The target is an amidohydrolase from Hyphomicrobiales.

Target sequence: MADTSARLFNCCTGHAAPDWKQFERLELAGCMDDPSEPGHTLGLLPAFKAKFFTIYGRFPEPDGTCEAITDVFYPLEALEVAAELALLSGLPVIVHPSLADC

Starting nanobody (VHH) sequence: DVQLVESGGGLVQPGGSLRLSCAASGFTSSIPVMGWFRQAPGKEREFIGAISWKGGTTLYAVSVKGRFTISRDNSKNTLYLQMNSLRPEDTAVYYCAALALETGDYWYLKFYWGQGTLVTVSS

In silico complex, binder last:
């Protein structure tokens, strides 16, 4: 595609693959921009409310936070991207149920 | 009874070509991504490349780019690997892989693996 780096890593510095060893898993969830707080994102949305879909890297406990790896506009494309990232990283991928509501 | 069955492996001379197939069955929906891996004896499994269901090759490992081509026929649910300009270091068991959504107590992408097919590149 025009740029695999932008497709797989558009939330990463330089659109480069992150250090996969820092994460214990990947997660896929639906999101939207927070209309009450510009620049903020509401995550874990049901698919019918989501404006985009994000694949995250989840840091292990006790941190337990996450980092966005890429944003994807369509839910079926998001599943494909998550699967590609799983192949590259060897990490398990949790898919939040909001994706199945499509 | 999900299955991935590879075929097409064999003995080939350096510089030769070989085409591997992977037939997928038992999946209830489209398979978002399929790919190829290989493992030489005593080595870690190596990613070769992957292709999405919607089409287009997404990635190839640097070691095979330009020599290997991945394609899939969604009407037959079959993945292919065309290997050209083969080298002795391409000798390995080649595995087909699929990532598909599992929806049970929790939702995740599950790896499915074939049994592997041996490719030997030797004079």
């Amino acid at each position: 595609m025009a740029d695999t780096s932008a497709r797989l890593f558009n939330c990463c510095t330089g659109h480069a693959a992150p250090d996969w060893k820092q994460f214990e898993r990947l997660e896929l969830a639906g999101c939207m921009d927070d209309p009450s707080e510009p620049g903020h994102t509401l995550g874990l949305l049901p698919a019918f409310k989501a404006k985009f879909f994000t694949i995250y890297g989840r840091f292990p406990e006790p941190d337990g936070t996450c980092e966005a790896i890429t944003d994807v506009f369509y839910p079926l494309e998001a599943l494909e991207v998550a699967a590609e990232l799983a192949l590259l990283s060897g990490l398990p991928v949790i898919v939040h149920p909001s994706l199945a509501d499509c | 009874d999900v299955q991935l069955v590879e075929s097409g492996g064999g003995l080939v001379q350096p510089g030769g070509s070989l085409r591997l197939s992977c037939a997928a069955s038992g999946f209830t929906s489209s398979i978002p991504v399929m790919g190829w891996f290989r493992q030489a004896p005593g080595k870690e499994r190596e990613f070769i490349g992957a292709i999405s269901w919607k089409g287009g090759t997404t990635l190839y490992a640097v070691s095979v780019k330009g020599r290997f081509t991945i394609s899939r026929d969604n009407s037959k649910n079959t993945l292919y690997l065309q290997m050209n300009s083969l080298r002795p270091e391409d000798t390995a068991v080649y595995y087909c892989a699929a990532l598909a959504l599992e929806t049970g107590d929790y939702w995740y992408l599950k790896f499915y693996w074939g049994q592997g097919t041996l490719v030997t590149v030797s004079s």

None of these binders was made or tested; all structures and binding effects are predictions.

## Variant 1: F111W

Against the starting sequence, F111W was computed to be strongly positive for binding. In the binder's CDR3 (numbered sequentially along the chain), F111 had rested against A86 and L87 on a target helix. The larger tryptophan touched only L87, while in CDR2 both S52 and the backbone of W53 gained hydrogen bonds to target E80. These distant bonds may have outweighed the packing lost by binder V33 and F37. F111W was carried forward into the parent sequence, the best design at any given stage.

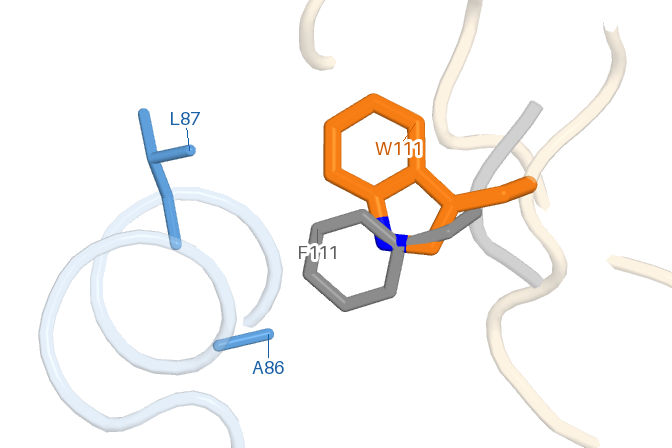
F111W beside target A86 and L87, with the old side chain gray, the new one orange and target residues blue. Each close-up shows one of several predicted models, with close polar atoms joined by dashes; the text goes by what most predictions agree on, which may be fewer bonds.

## Variant 2: K54R

Predicted binding after K54R was better than that of the parent sequence. The CDR2 lysine had only grazed target E80, whereas arginine formed a salt bridge with it and added a backbone hydrogen bond. Arginine's longer reach and broad guanidinium group probably suited this carboxylate. Binder A50 also came against target L87, and the mutation was kept.

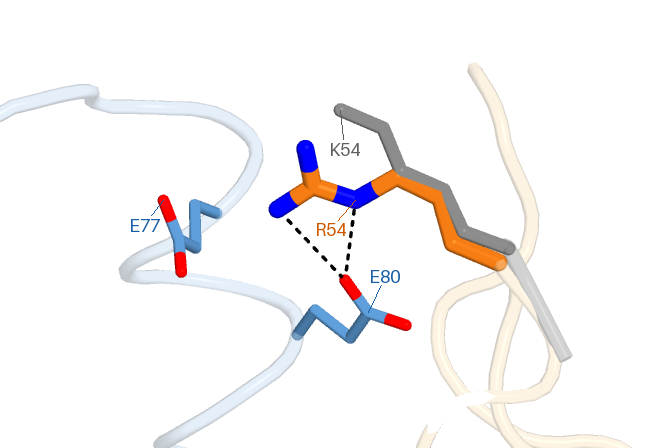
K54R with target E77 and E80.

## Variant 3: S52K

With S52K, the complex was predicted to form far less readily. The small CDR2 serine had hydrogen-bonded to target E80 and lain against both E80 and E84. Lysine might seem a natural partner for those glutamates, but the variant could not be placed reliably on the target. Perhaps the long side chain did not fit. The parent sequence kept S52.

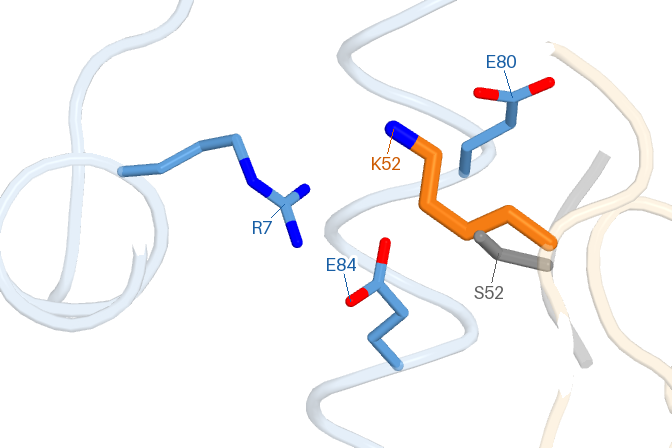
S52K with target R7, E80 and E84.

## Variant 4: P32L

In silico, P32L sharply lowered affinity for the target, and it was not adopted. Leucine at this CDR1 position touched target L79 and A83, just as proline had. Elsewhere, binder V33, F37 and F47 gained packing on target L87 or L88, while A50 and S52 lost packing and W53 lost its backbone hydrogen bond to target E80. Removing the rigid proline may have altered how the loops sat in this sequence, but these mixed changes gave no clear explanation.

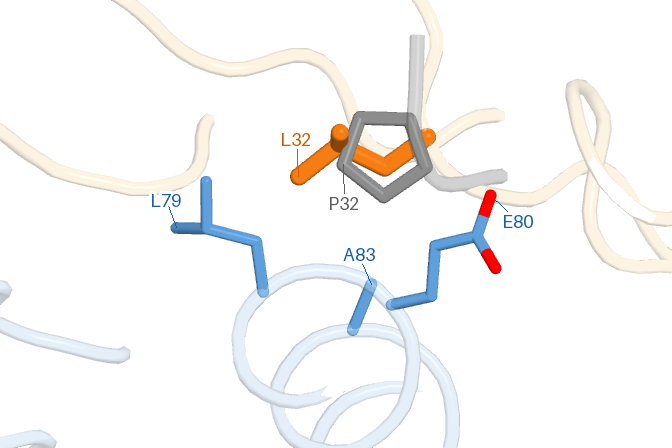
P32L with target L79, E80 and A83.

## Variant 5: V33Y

V33Y amounted to a large downgrade in predicted binding. The CDR1 valine had nestled against target A83 and E84. Tyrosine kept both contacts, reached E80 and hydrogen-bonded to E84, but binder T57 lost its own hydrogen bond to that glutamate and S52 no longer pressed against it. The bulky ring may have made its contacts at its neighbors' expense. Valine stayed.

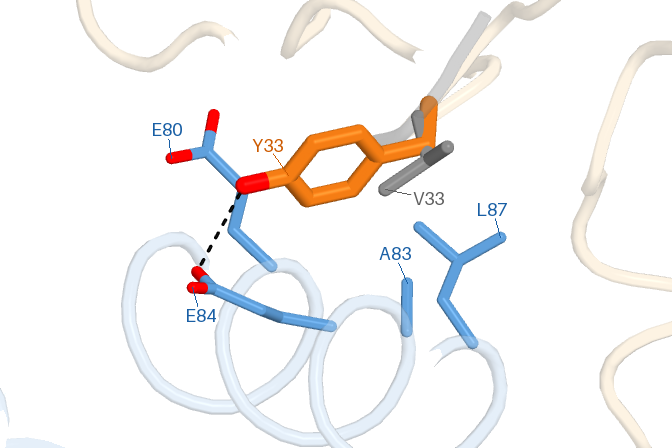
V33Y with target E80, A83, E84 and L87.

## Variant 6: W107Y

With W107Y, modelled affinity worsened greatly, so tryptophan was retained. Either residue at this CDR3 position made a backbone-to-backbone hydrogen bond with V95 on a target strand and touched target V95, P97 and A100. The contacts therefore did not explain the loss, although tryptophan's larger ring may have covered this nonpolar patch more fully.

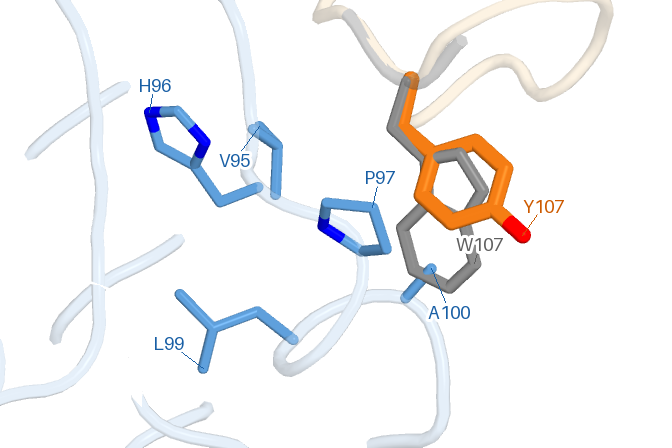
W107Y with target V95, H96, P97, L99 and A100.

## Variant 7: P32L, T57R, L109I and W111H

Together, P32L, T57R, L109I and W111H were computed to be positive for binding relative to the parent sequence. The binder shifted on the target. In CDR3, I109 preserved leucine's contacts with target A82, A83 and V93, including the backbone hydrogen bond to V93, and also reached V95. H111 left target L87 to lie against A86 and G90, with a hydrogen bond to the A86 backbone.

In CDR1, L32 still touched target L79 and A83. In CDR2, R57 gave up threonine's hydrogen bond to target E84 and settled against target R7, despite their like charges. Improved CDR3 fit was one possible reason for the gain, but no single mutation could be credited. All four were carried forward, including P32L, which had been predicted to do considerable harm alone.

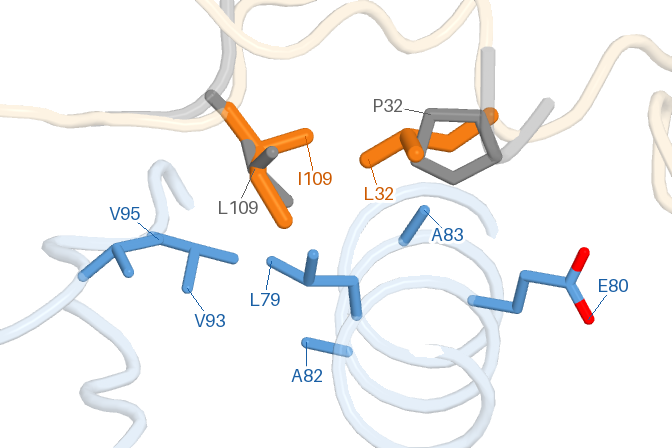
L109I and P32L with target L79, E80, A82, A83, V93 and V95.

## Variant 8: L99V

Predicted binding after L99V was on par with that of the new parent sequence. Binder L99, in CDR3, had covered target A83, A86 and L87, and the shorter valine lost only A86. That contact appeared dispensable, but with nothing gained, leucine remained.

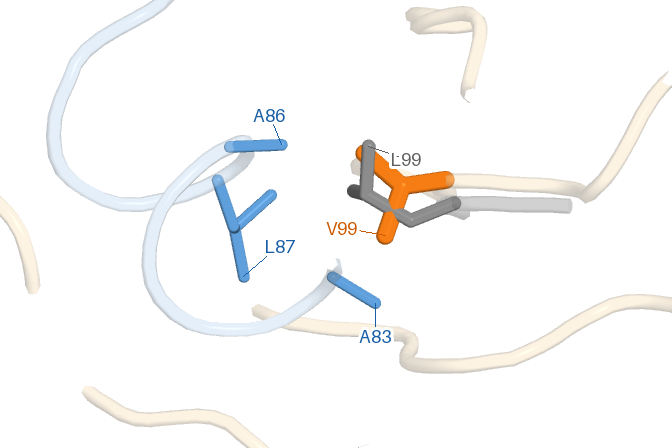
Binder L99V with target A83, A86 and L87.

## Variant 9: H111W

When the binder took on H111W, the complex was expected to form about as readily as before. Tryptophan gave up histidine's hydrogen bond to target A86 and its contact with G90, resting on A86 and L87. Binder R54 and G55 also gained backbone hydrogen bonds to target E80. The two arrangements seemed to balance, and the parent sequence kept H111.

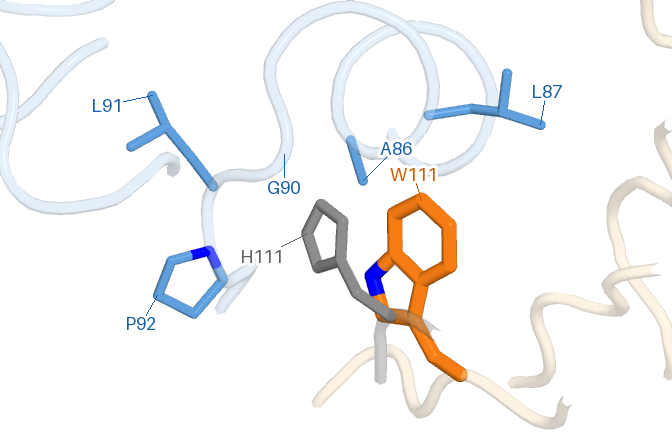
H111W with target A86, L87, G90, L91 and P92.

## Variant 10: R54I

In silico, R54I left affinity essentially unaltered. In the shifted pose, this CDR2 arginine no longer formed its salt bridge and merely brushed target L76 and E80. Isoleucine likewise only skimmed E80, so there was probably little to lose. R54 stayed, though its earlier value had apparently depended on the pose.

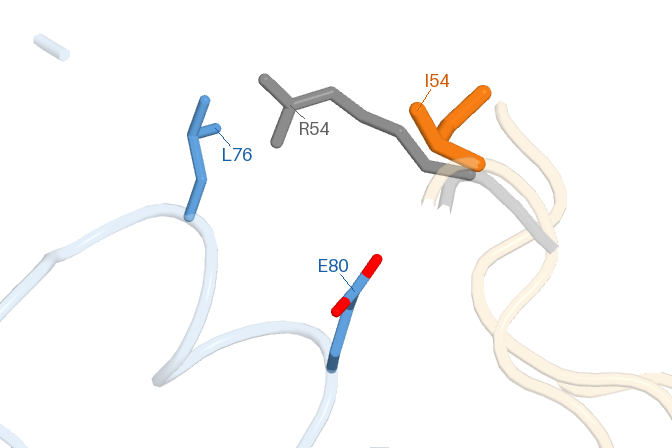
R54I with target L76 and E80.

## Variant 11: L99Y

L99Y could be thought of as a neutral mutation for predicted binding. The CDR3 tyrosine held on to target A86 and L87 but lost A83, and binder H111 lost its hydrogen bond and packing. In possible compensation, binder A50 met target L87, while S52 and R54 engaged target E80. The parent sequence was unchanged.

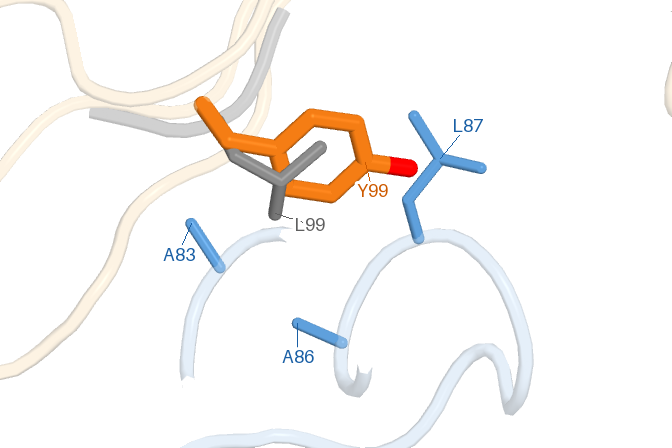
Binder L99Y with target A83, A86 and L87.

## Variant 12: Y108F

With Y108F, computed affinity was maintained. Both aromatic rings at this CDR3 position lay against I94 on the target strand, suggesting that the ring supplied the contact and the hydroxyl added little. The mutation was not carried forward.

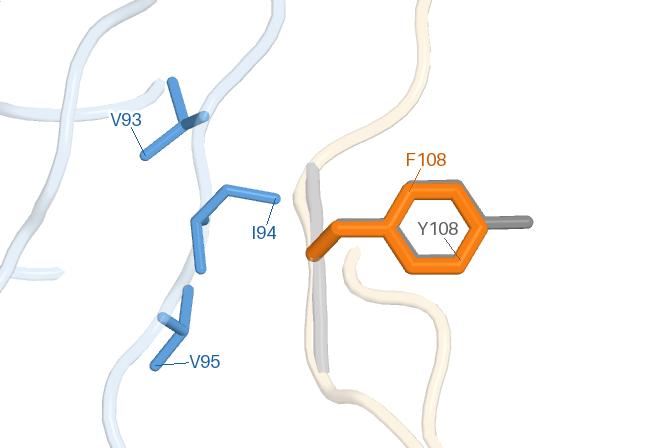
Y108F with target V93, I94 and V95.

## Variant 13: G35Y, R54H, R57E and I109M

Against the parent sequence, the combination of G35Y, R54H, R57E and I109M was computed to be strongly negative for binding, and it was dropped. No dependable model of the complex emerged. In the parent sequence, G35 in CDR1 had scarcely reached target L87, R54 had been peripheral, R57 had adjoined target R7, and I109 had spanned the target's helix and strand. Glutamate at 57 could in principle have complemented R7, but crowding by tyrosine or a poorer fit of methionine may have dominated. The four effects could not be separated.

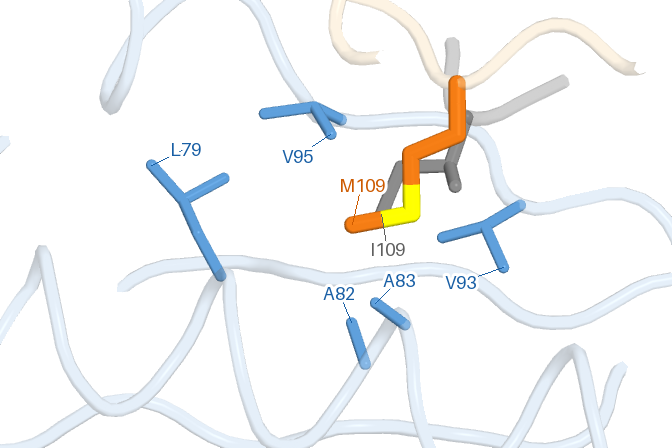
I109M with target L79, A82, A83, V93 and V95.

## Variant 14: V33N

Modelled binding after V33N was worse than that of the parent sequence. Asparagine kept valine's contact with target A83 but exchanged E84 for L87, and its CDR1 neighbor L32 lost touch with target L79. A polar amide was probably a poor match for these nonpolar surroundings. V33 was retained.

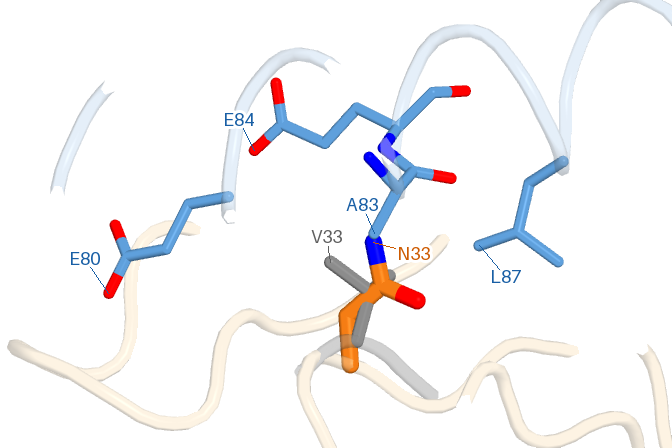
V33N with target E80, A83, E84 and L87.

## Variant 15: G35I

With G35I, the complex was predicted to form less readily. Isoleucine pressed against target L87, which the CDR1 glycine had hardly touched, but binder framework residues F37 and F47 lost their contacts with target L87 and L88, respectively. New backbone hydrogen bonds from CDR2 to target E80 apparently did not compensate. The added side chain may have held the helix away from the framework, and glycine stayed.

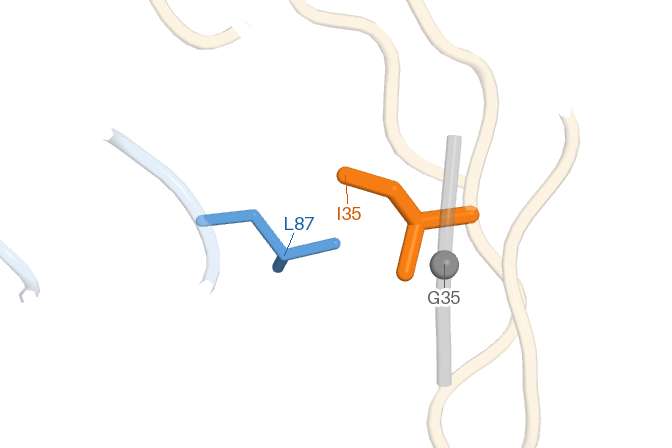
G35I with target L87.

## Variant 16: G35Y, R54S, Y108K and I109V

In silico, G35Y, R54S, Y108K and I109V together greatly lowered affinity and were not kept. The binder's placement was too uncertain to assign new contacts. R54 had made little contact to lose, but lysine replaced the ring lying on target I94, and valine shortened the side chain spanning helix and strand. G35Y was shared with variant 13, and G35I had been unfavorable alone, so bulk at binder position 35 was a plausible but unproven cause.

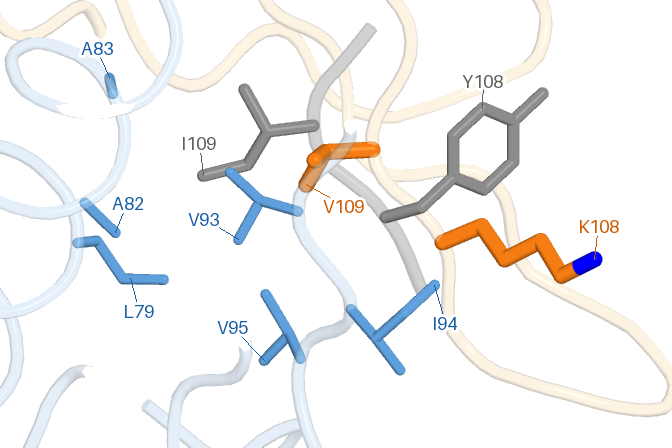
I109V and Y108K with target L79, A82, A83, V93, I94 and V95.

## The final design and what the target favored

Variant 7 was the best overall, with a confidently modelled interface and far better predicted binding than the start. It differed from the starting sequence by P32L, K54R, T57R, L109I and F111H.

Final sequence: DVQLVESGGGLVQPGGSLRLSCAASGFTSSILVMGWFRQAPGKEREFIGAISWRGGRTLYAVSVKGRFTISRDNSKNTLYLQMNSLRPEDTAVYYCAALALETGDYWYIKHYWGQGTLVTVSS

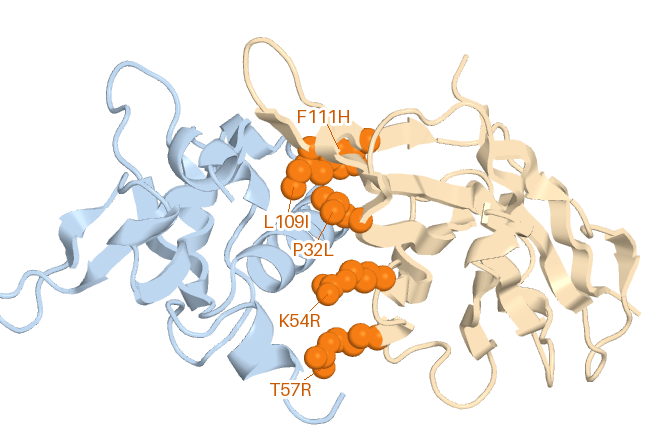
The final complex, with the target pale blue, the binder pale orange and side chains that differ from the start as orange spheres.

The predictions favored a largely nonpolar binder surface covering the target helix from L79 to L88 and the strand from V93 to V95. Binder W107 and I109 held the strand through backbone hydrogen bonds and hydrophobic packing, with tryptophan much preferred to tyrosine at 107. Aromatic rings at 106 and 108 covered target I94. Along the helix, the models favored a compact, nonpolar valine at binder position 33, a small serine at 52, and glycine at 35, which seemed to let framework F37 and F47 reach the target's leucines.

Other binder positions allowed more choice: leucine, valine or tyrosine at 99, tyrosine or phenylalanine at 108, and histidine or tryptophan at 111. Arginine at 54 appeared useful when it could reach target E80, and leucine at 32 was accepted only alongside other mutations. The predictions argued against lysine at 52, bulky or polar replacements at 33, and added bulk at 35, even where the new side chain made contacts of its own.